The target is a bacterial cold shock protein.

Target sequence: MANGTVKWFNATKGYGFIAPEDGGADVFVHIRQVEQSGMSELQDNQKVSYEVETGRNGKSQATNIQAA

Starting nanobody, numbered sequentially along the chain: QVQLVESGGGPVEAGGSLRLSCAASGRTDDIIALAWFRQAPGKEREFLSVLEWYDGETSIADSVKGRFTMSRDPAKITVYLQMNGLKPEDTAVYYCAARITVTETKPYKASDVDDWGQGTQVTVSS

The two are predicted to dock like this:
Amino acid sequence: MANGTVKWFNATKGYGFIAPEDGGADVFVHIRQVEQSGMSELQDNQKVSYEVETGRNGKSQATNIQAA
Amino acid sequence: QVQLVESGGGPVEAGGSLRLSCAASGRTDDIIALAWFRQAPGKEREFLSVLEWYDGETSIADSVKGRFTMSRDPAKITVYLQMNGLKPEDTAVYYCAARITVTETKPYKASDVDDWGQGTQVTVSS
């Protein structure tokens, strides 16, 4: 479980990025993950908690996103 | 996994046209963009065009701008590449590509692709 702040999210493009609280690299978030958490979008500067899932080619994304 | 199946390739005379299709299946809900690349013999894969899936916006590489156009079927996860004014230097294997994650950096590179199709051969005779 990690904490971060939504850097930006664009529902029209279908994705956004979370700035981790610890200052690491921004974390990609797909709109599907937001919808699976019961939300339709995220707001810029929104506080969230999330998990990081590493996919193929070593690329990571946020999952299990919750409002903090 | 997203499975990508290209079709529409083949031989064509210089000055001719072809329309390539790419159908996506499998875990398609995660797709944020579909793209076309090509690989000529002895060269690296070259970006041609991308369609951002949610808003339908397209970008096309300068090398083919004015000749190639990308589009989609809004009822399915299918994209097309219309290629006009074909030249022998367009001879290549054309690949459909899916992106399900991104970085904020541009332009598109082959390393940004999460899933590739098998490719379809286009051969332009002079």

All structures and binding effects described here come from computation, not from measurement.

## Candidate 1: Y54S/D114Y

In the model, Y54S/D114Y renders the binder far less sticky toward the target. In the starting design, Y54 in CDR2 lies against target K13, G14, H30 and I31, while D114 in CDR3 forms a salt bridge with target K59 and a backbone hydrogen bond to R56. The candidate gives up both a ring and a charge and finds no reliable binding position, so neither change can be blamed alone. The starting design remains the incumbent, the best so far.

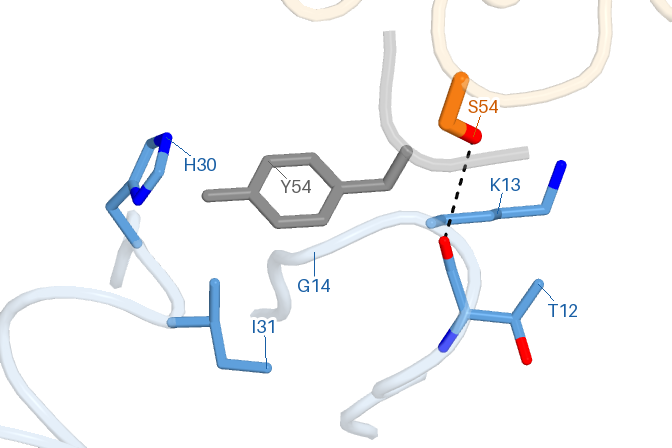
Y54S beside target T12, K13, G14, H30 and I31, with the old side chain in gray, the new one in orange and target residues in blue. The close-ups each come from a single predicted structure, whose polar contacts are dashed; the text counts only contacts that most of the models share.

## Candidate 2: E104R

Introducing E104R sharply lowers the binder's predicted affinity. E104, in CDR3, hydrogen-bonds to target W8 and rests on F17, although it lies near the like-charged D26. Arginine might seem a better neighbor for D26, yet no dependable complex emerges. This site, which also borders target K7, probably prefers an acidic side chain. The change is dropped.

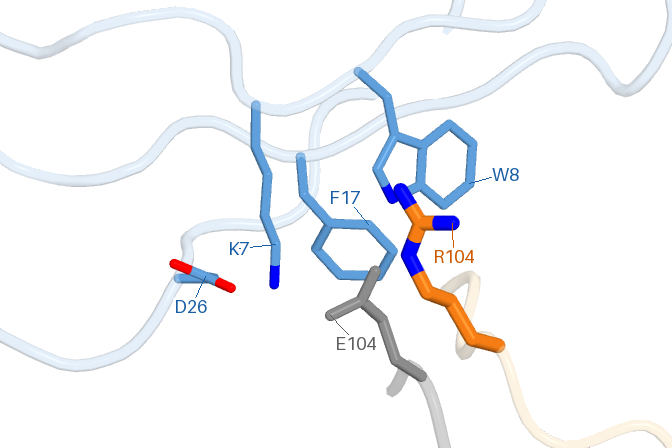
E104R laid onto the earlier design's pose, with target K7, W8, F17 and D26.

## Candidate 3: I100T

With I100T in place, the binder outperforms the incumbent in predicted binding. I100, in CDR3, only grazes target F28, H30 and R56, and the smaller, more polar threonine still brushes F28 and H30. These faint contacts do not explain the gain. The candidate becomes the incumbent.

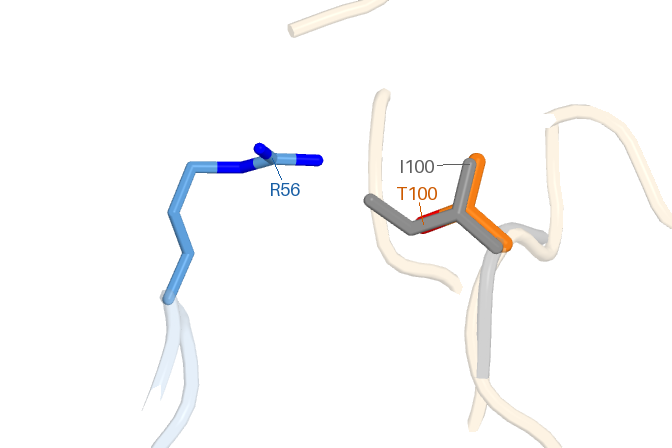
I100T near target R56.

## Candidate 4: R99D/T101I

Candidate R99D/T101I shows a computed gain in affinity. In CDR3, R99 has no lasting contact with the target, whereas D99 forms a salt bridge with target K59. I101 keeps threonine's packing on target F28 and K59 and its backbone hydrogen bond to K59, and also reaches S60 and Q61. Elsewhere, binder S111 gains a backbone hydrogen bond to target N57, while V102 loses its packing on F17 and D114 its packing on K59.

Better charge pairing and fuller nonpolar packing are both plausible causes, and this candidate cannot separate them. Both changes are kept.

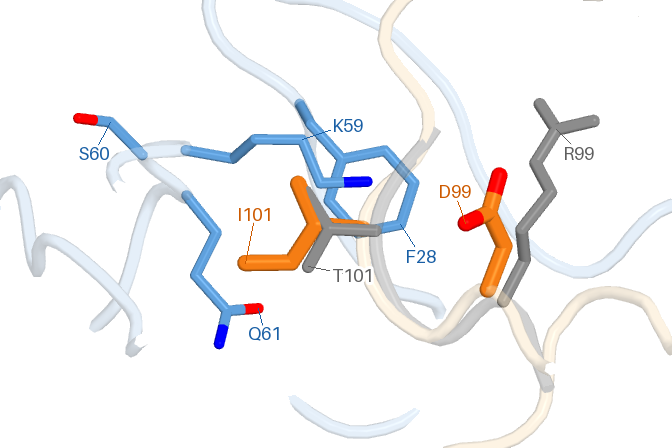
T101I and R99D with target F28, K59, S60 and Q61.

## Candidate 5: A33Q

After A33Q, the predicted affinity is higher. Alanine at this CDR1 position makes no consistent contact, and the longer glutamine just reaches target Y15. Binder S111 also loses its hydrogen bond to target N57, so the contacts offer little explanation. Q33 is carried forward.

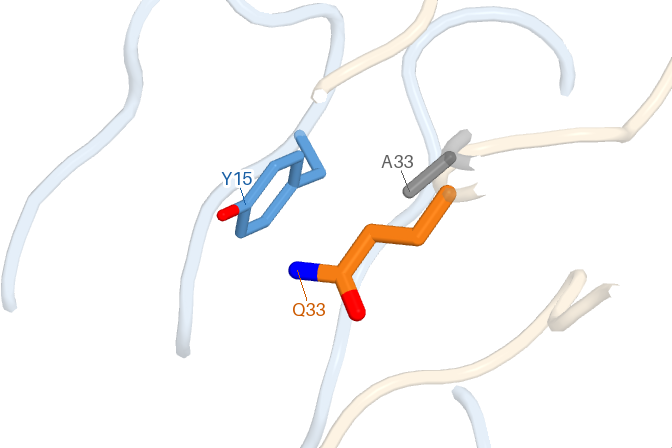
A33Q near target Y15.

## Candidate 6: V102M

In the model, V102M leaves the binder about as sticky as before. Valine and methionine at this CDR3 position both lie against target Y15 and F28, which suggests that these rings accept either nonpolar shape. Binder D30 loses a salt bridge with target R32, and I101 slips off S60. The incumbent keeps V102.

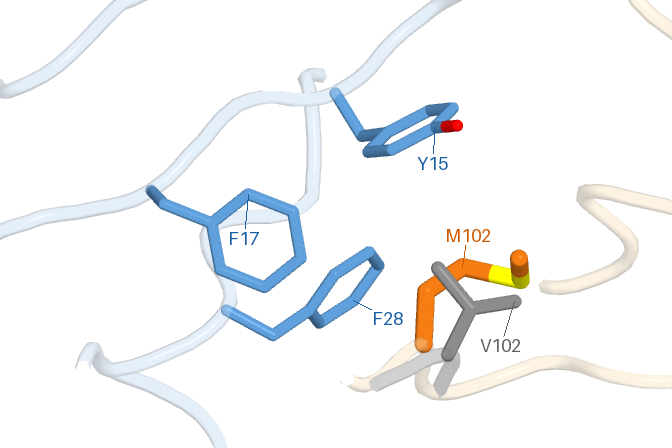
V102M with target Y15, F17 and F28.

## Candidate 7: E52F

Introducing E52F keeps the predicted affinity roughly where it is. E52, in CDR2, hydrogen-bonds to target Y15. Phenylalanine cannot make that bond and only skims target K13, while binder D55 gains packing on K13. The hydrogen bond seems either dispensable or compensated. E52 stays.

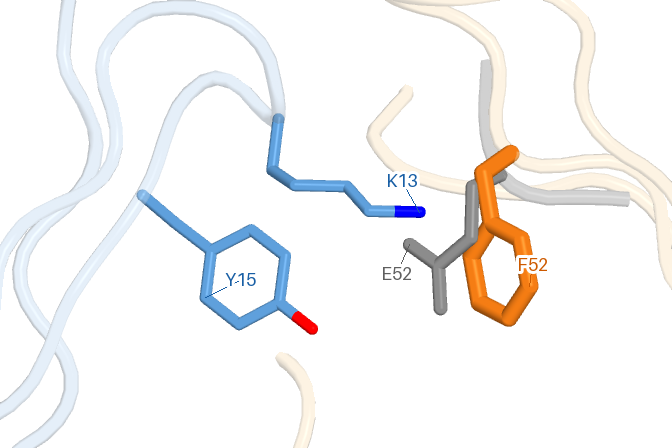
E52F with target K13 and Y15.

## Candidate 8: Y54V

With Y54V in place, the binder roughly matches the incumbent in predicted binding. Tyrosine covers target K13, G14 and I31, while the shorter valine settles on T12 and K13. Binder D30 gains packing on target H30, and E52 gains a salt bridge with K13. The ring thus appears replaceable, perhaps because neighboring contacts adjust, but the change is not adopted.

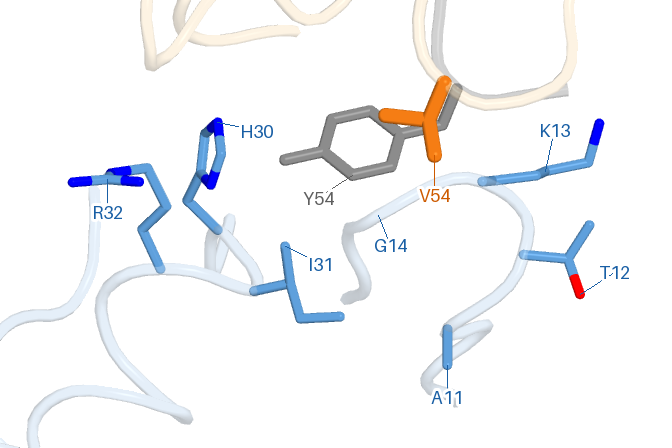
Y54V with target A11 through G14 and H30 through R32.

## Candidate 9: E104D

Candidate E104D shows essentially no change in computed affinity. In the incumbent, E104 forms a salt bridge with target K7 and packs against F17 and D26. Aspartate, one carbon shorter, loses the packing on D26 but keeps the salt bridge and the F17 contact, and its charge remains close to D26. The carboxylate evidently matters more than its exact reach. E104 is retained.

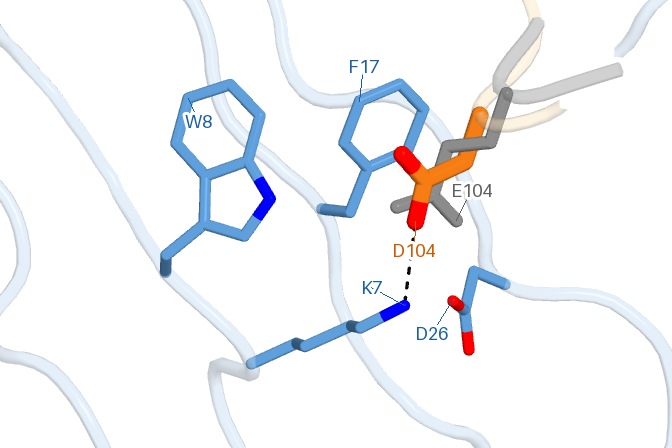
E104D with target K7, W8, F17 and D26.

## Candidate 10: T103W/D115F

After T103W/D115F, the affinity is predicted to be higher. Both positions lie in CDR3. T103 touches target K59, and the broad tryptophan ring covers G58 as well. F115 replaces a salt bridge to target R56 with packing on the same residue. Binder D114 trades its backbone hydrogen bond to R56 for packing there, and E52 gains a salt bridge with target K13.

Aromatic rings can lie favorably along lysine and arginine side chains, which may account for the gain, though neither ring is tested alone. Both join the incumbent.

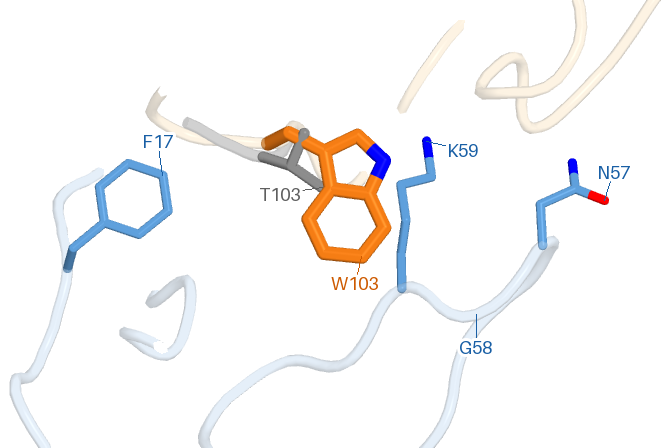
T103W with target F17, N57, G58 and K59.

## Candidate 11: D99W

In the model, D99W makes the binder less sticky toward the target. The salt bridge from D99 to target K59 gives way to a glancing contact. Binder I101 also loses target S60, W103 loses G58 and E52 loses its bridge to K13, although D114 regains its backbone hydrogen bond to R56. At this position, K59 appears better served by an opposite charge than by another ring. D99 stays.

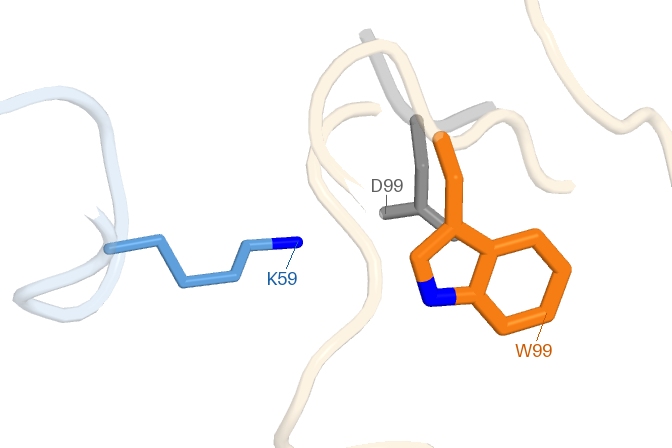
D99W beside target K59.

## Candidate 12: I101T/W103T

Introducing I101T/W103T lowers the predicted affinity. Both positions revert to their starting threonines. T101 still contacts target F28 and K59 but no longer S60 or Q61, and T103 holds K59 without G58. Binder E104 also loses its packing on target K7. Reduced coverage of the stretch from G58 to Q61 is a likely cause, though each change's share is unknown. The incumbent stands.

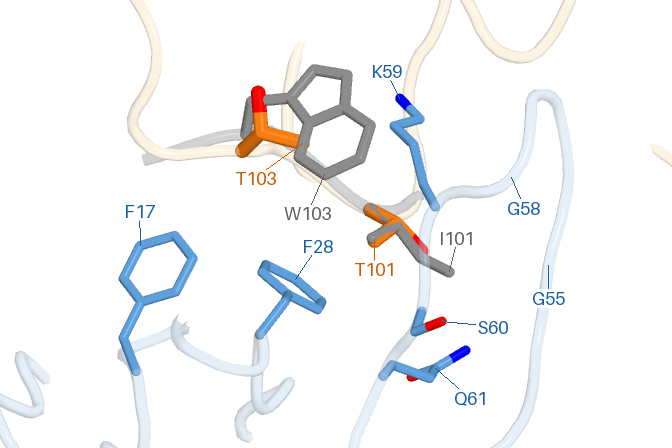
I101T and W103T with target F17, F28, G55 and G58 through Q61.

## Candidate 13: D30R/I101M

With D30R/I101M in place, the binder is predicted to underperform the incumbent. M101 preserves the contacts of isoleucine and adds target G55. In CDR1, R30 keeps the backbone hydrogen bond to target H30 and packs against target H30, R32 and Q33, but the salt bridge from D30 to R32 is gone. Binder D29 loses both its packing and its salt bridge with R32.

Placing a positive charge beside this helical arginine plausibly costs more than the added packing returns, although methionine may also contribute. Neither change is kept.

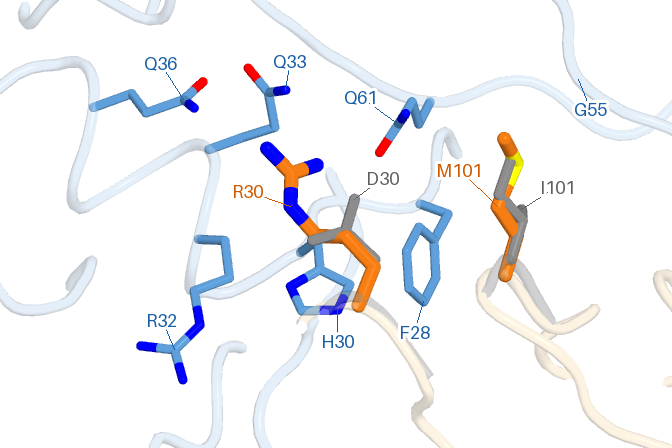
I101M and D30R with target F28, H30, R32, Q33, Q36, G55 and Q61.

## Candidate 14: I101T/E104R

Candidate I101T/E104R shows a large loss in computed affinity. In the incumbent, I101 packs on target F28 and K59 through Q61, while E104 pairs with K7, hydrogen-bonds to W8 and rests on F17. The candidate has no reliable docked arrangement. E104R alone has the same effect in candidate 2, so it is the likelier cause. Both changes are discarded.

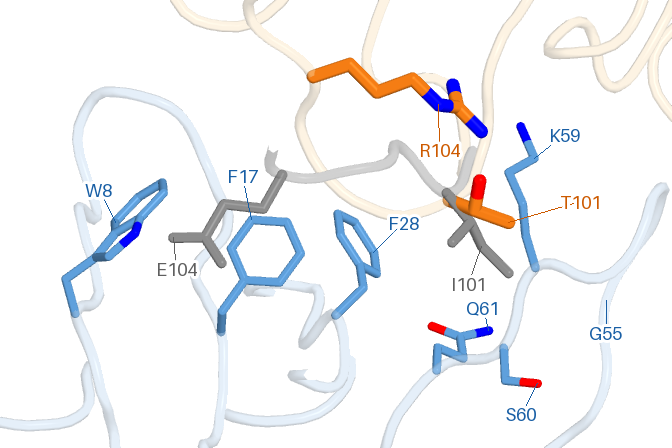
E104R and I101T laid onto the earlier design's pose, with target W8, F17, F28, G55, K59, S60 and Q61.

## Candidate 15: E52Y/D114E

After E52Y/D114E, the predicted affinity is lower. Y52 gives up the salt bridge that E52 makes with target K13 and finds no stable replacement. E114 keeps the packing on target R56 and the bridge to K59, and adds packing on K59, while binder W103 loses target G58. The lost charge pair may matter, but E52F is tolerated in an earlier incumbent, so the cause remains uncertain. Neither change is adopted.

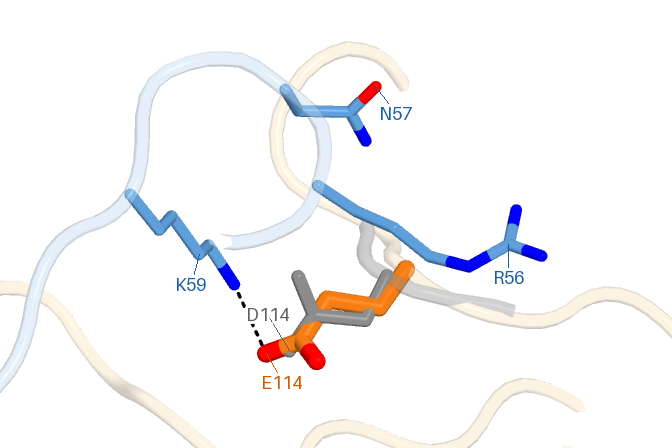
D114E with target R56, N57 and K59.

## Candidate 16: I101T

In the model, I101T alone leaves the binder less sticky toward the target. Threonine retains the packing on target F28 and K59 and the backbone hydrogen bond to K59, but loses S60 and Q61. Binder D114 regains its backbone hydrogen bond to target R56, which does not make up the difference. This single change isolates the benefit of isoleucine, whose larger nonpolar side chain probably fills the site better. I101 stays.

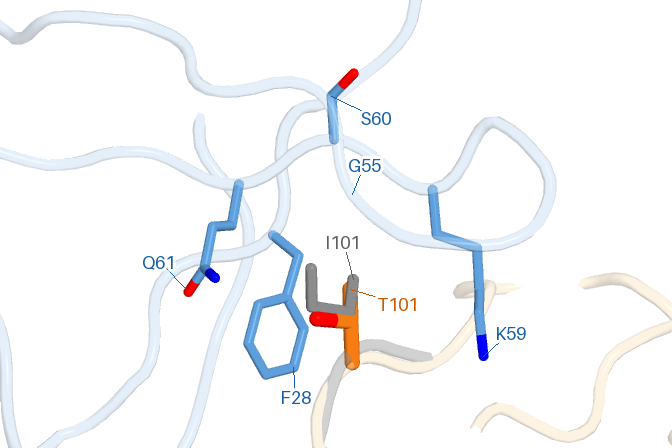
I101T with target F28, G55, K59, S60 and Q61.

## Candidate 17: S111T

Introducing S111T leaves the expected affinity about the same. Serine and threonine at this CDR3 position both make only marginal contact with target N57, so the extra methyl group seems to have little to act on. The incumbent is unchanged.

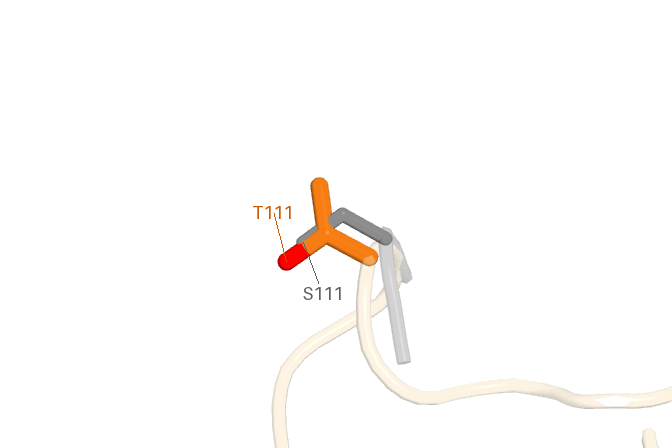
S111T, with no target residue close enough to be drawn.

## Candidate 18: E104M

With E104M in place, the binder falls far short of the incumbent in predicted binding. Methionine is similar in size to glutamate, but it cannot form the salt bridge with target K7 and is a poor hydrogen-bond partner for W8. No dependable complex is found, even though the like charge near target D26 is gone. Since aspartate is tolerated and neither arginine nor methionine is, the negative charge appears to be the essential feature. E104 stays.

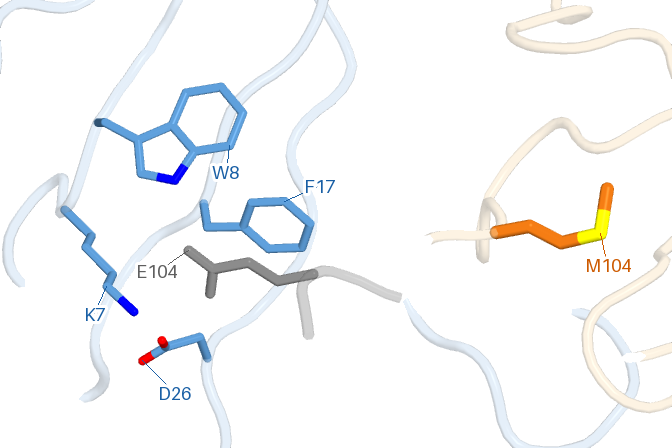
E104M laid onto the earlier design's pose, with target K7, W8, F17 and D26.

## The resulting design

The best design overall is candidate 10, which carries A33Q/R99D/I100T/T101I/T103W/D115F. It is predicted to bind far better than the starting nanobody, and its interface is modelled with confidence.

Final sequence: QVQLVESGGGPVEAGGSLRLSCAASGRTDDIIQLAWFRQAPGKEREFLSVLEWYDGETSIADSVKGRFTMSRDPAKITVYLQMNGLKPEDTAVYYCAADTIVWETKPYKASDVDFWGQGTQVTVSS

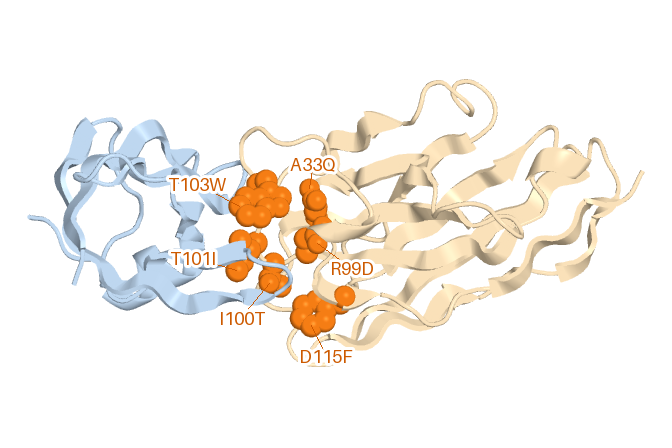
The whole final complex, with the target in pale blue, the binder in pale orange and the side chains that differ from the start as orange spheres.

The predictions favor a binder that meets this target's lysines and arginines with acidic side chains and covers its exposed rings with nonpolar ones. The clearest requirement is glutamate or aspartate at binder position 104, beside target K7, W8 and F17. Binder D99 and D114 pair with target K59, D29 and D30 with R32, and E52 and D55 with K13, although only some of these pairs are tested individually.

For packing, the predictions favor isoleucine over threonine at binder position 101, against target F28 and K59 through Q61. Valine or methionine serves at 102, on target Y15 and F28, which the unvaried binder I32 also contacts. Binder W103 and F115 are favored as a pair along target R56, G58 and K59. Binder T100 and Q33 help for reasons the contacts do not reveal, while position 54 accepts tyrosine or valine and 111 serine or threonine.

The predictions argue most strongly against removing the negative charge at 104 and against Y54S/D114Y. They also disfavor tryptophan at 99, threonine at 101, and the combinations D30R/I101M and E52Y/D114E, each of which breaks a salt bridge to the target.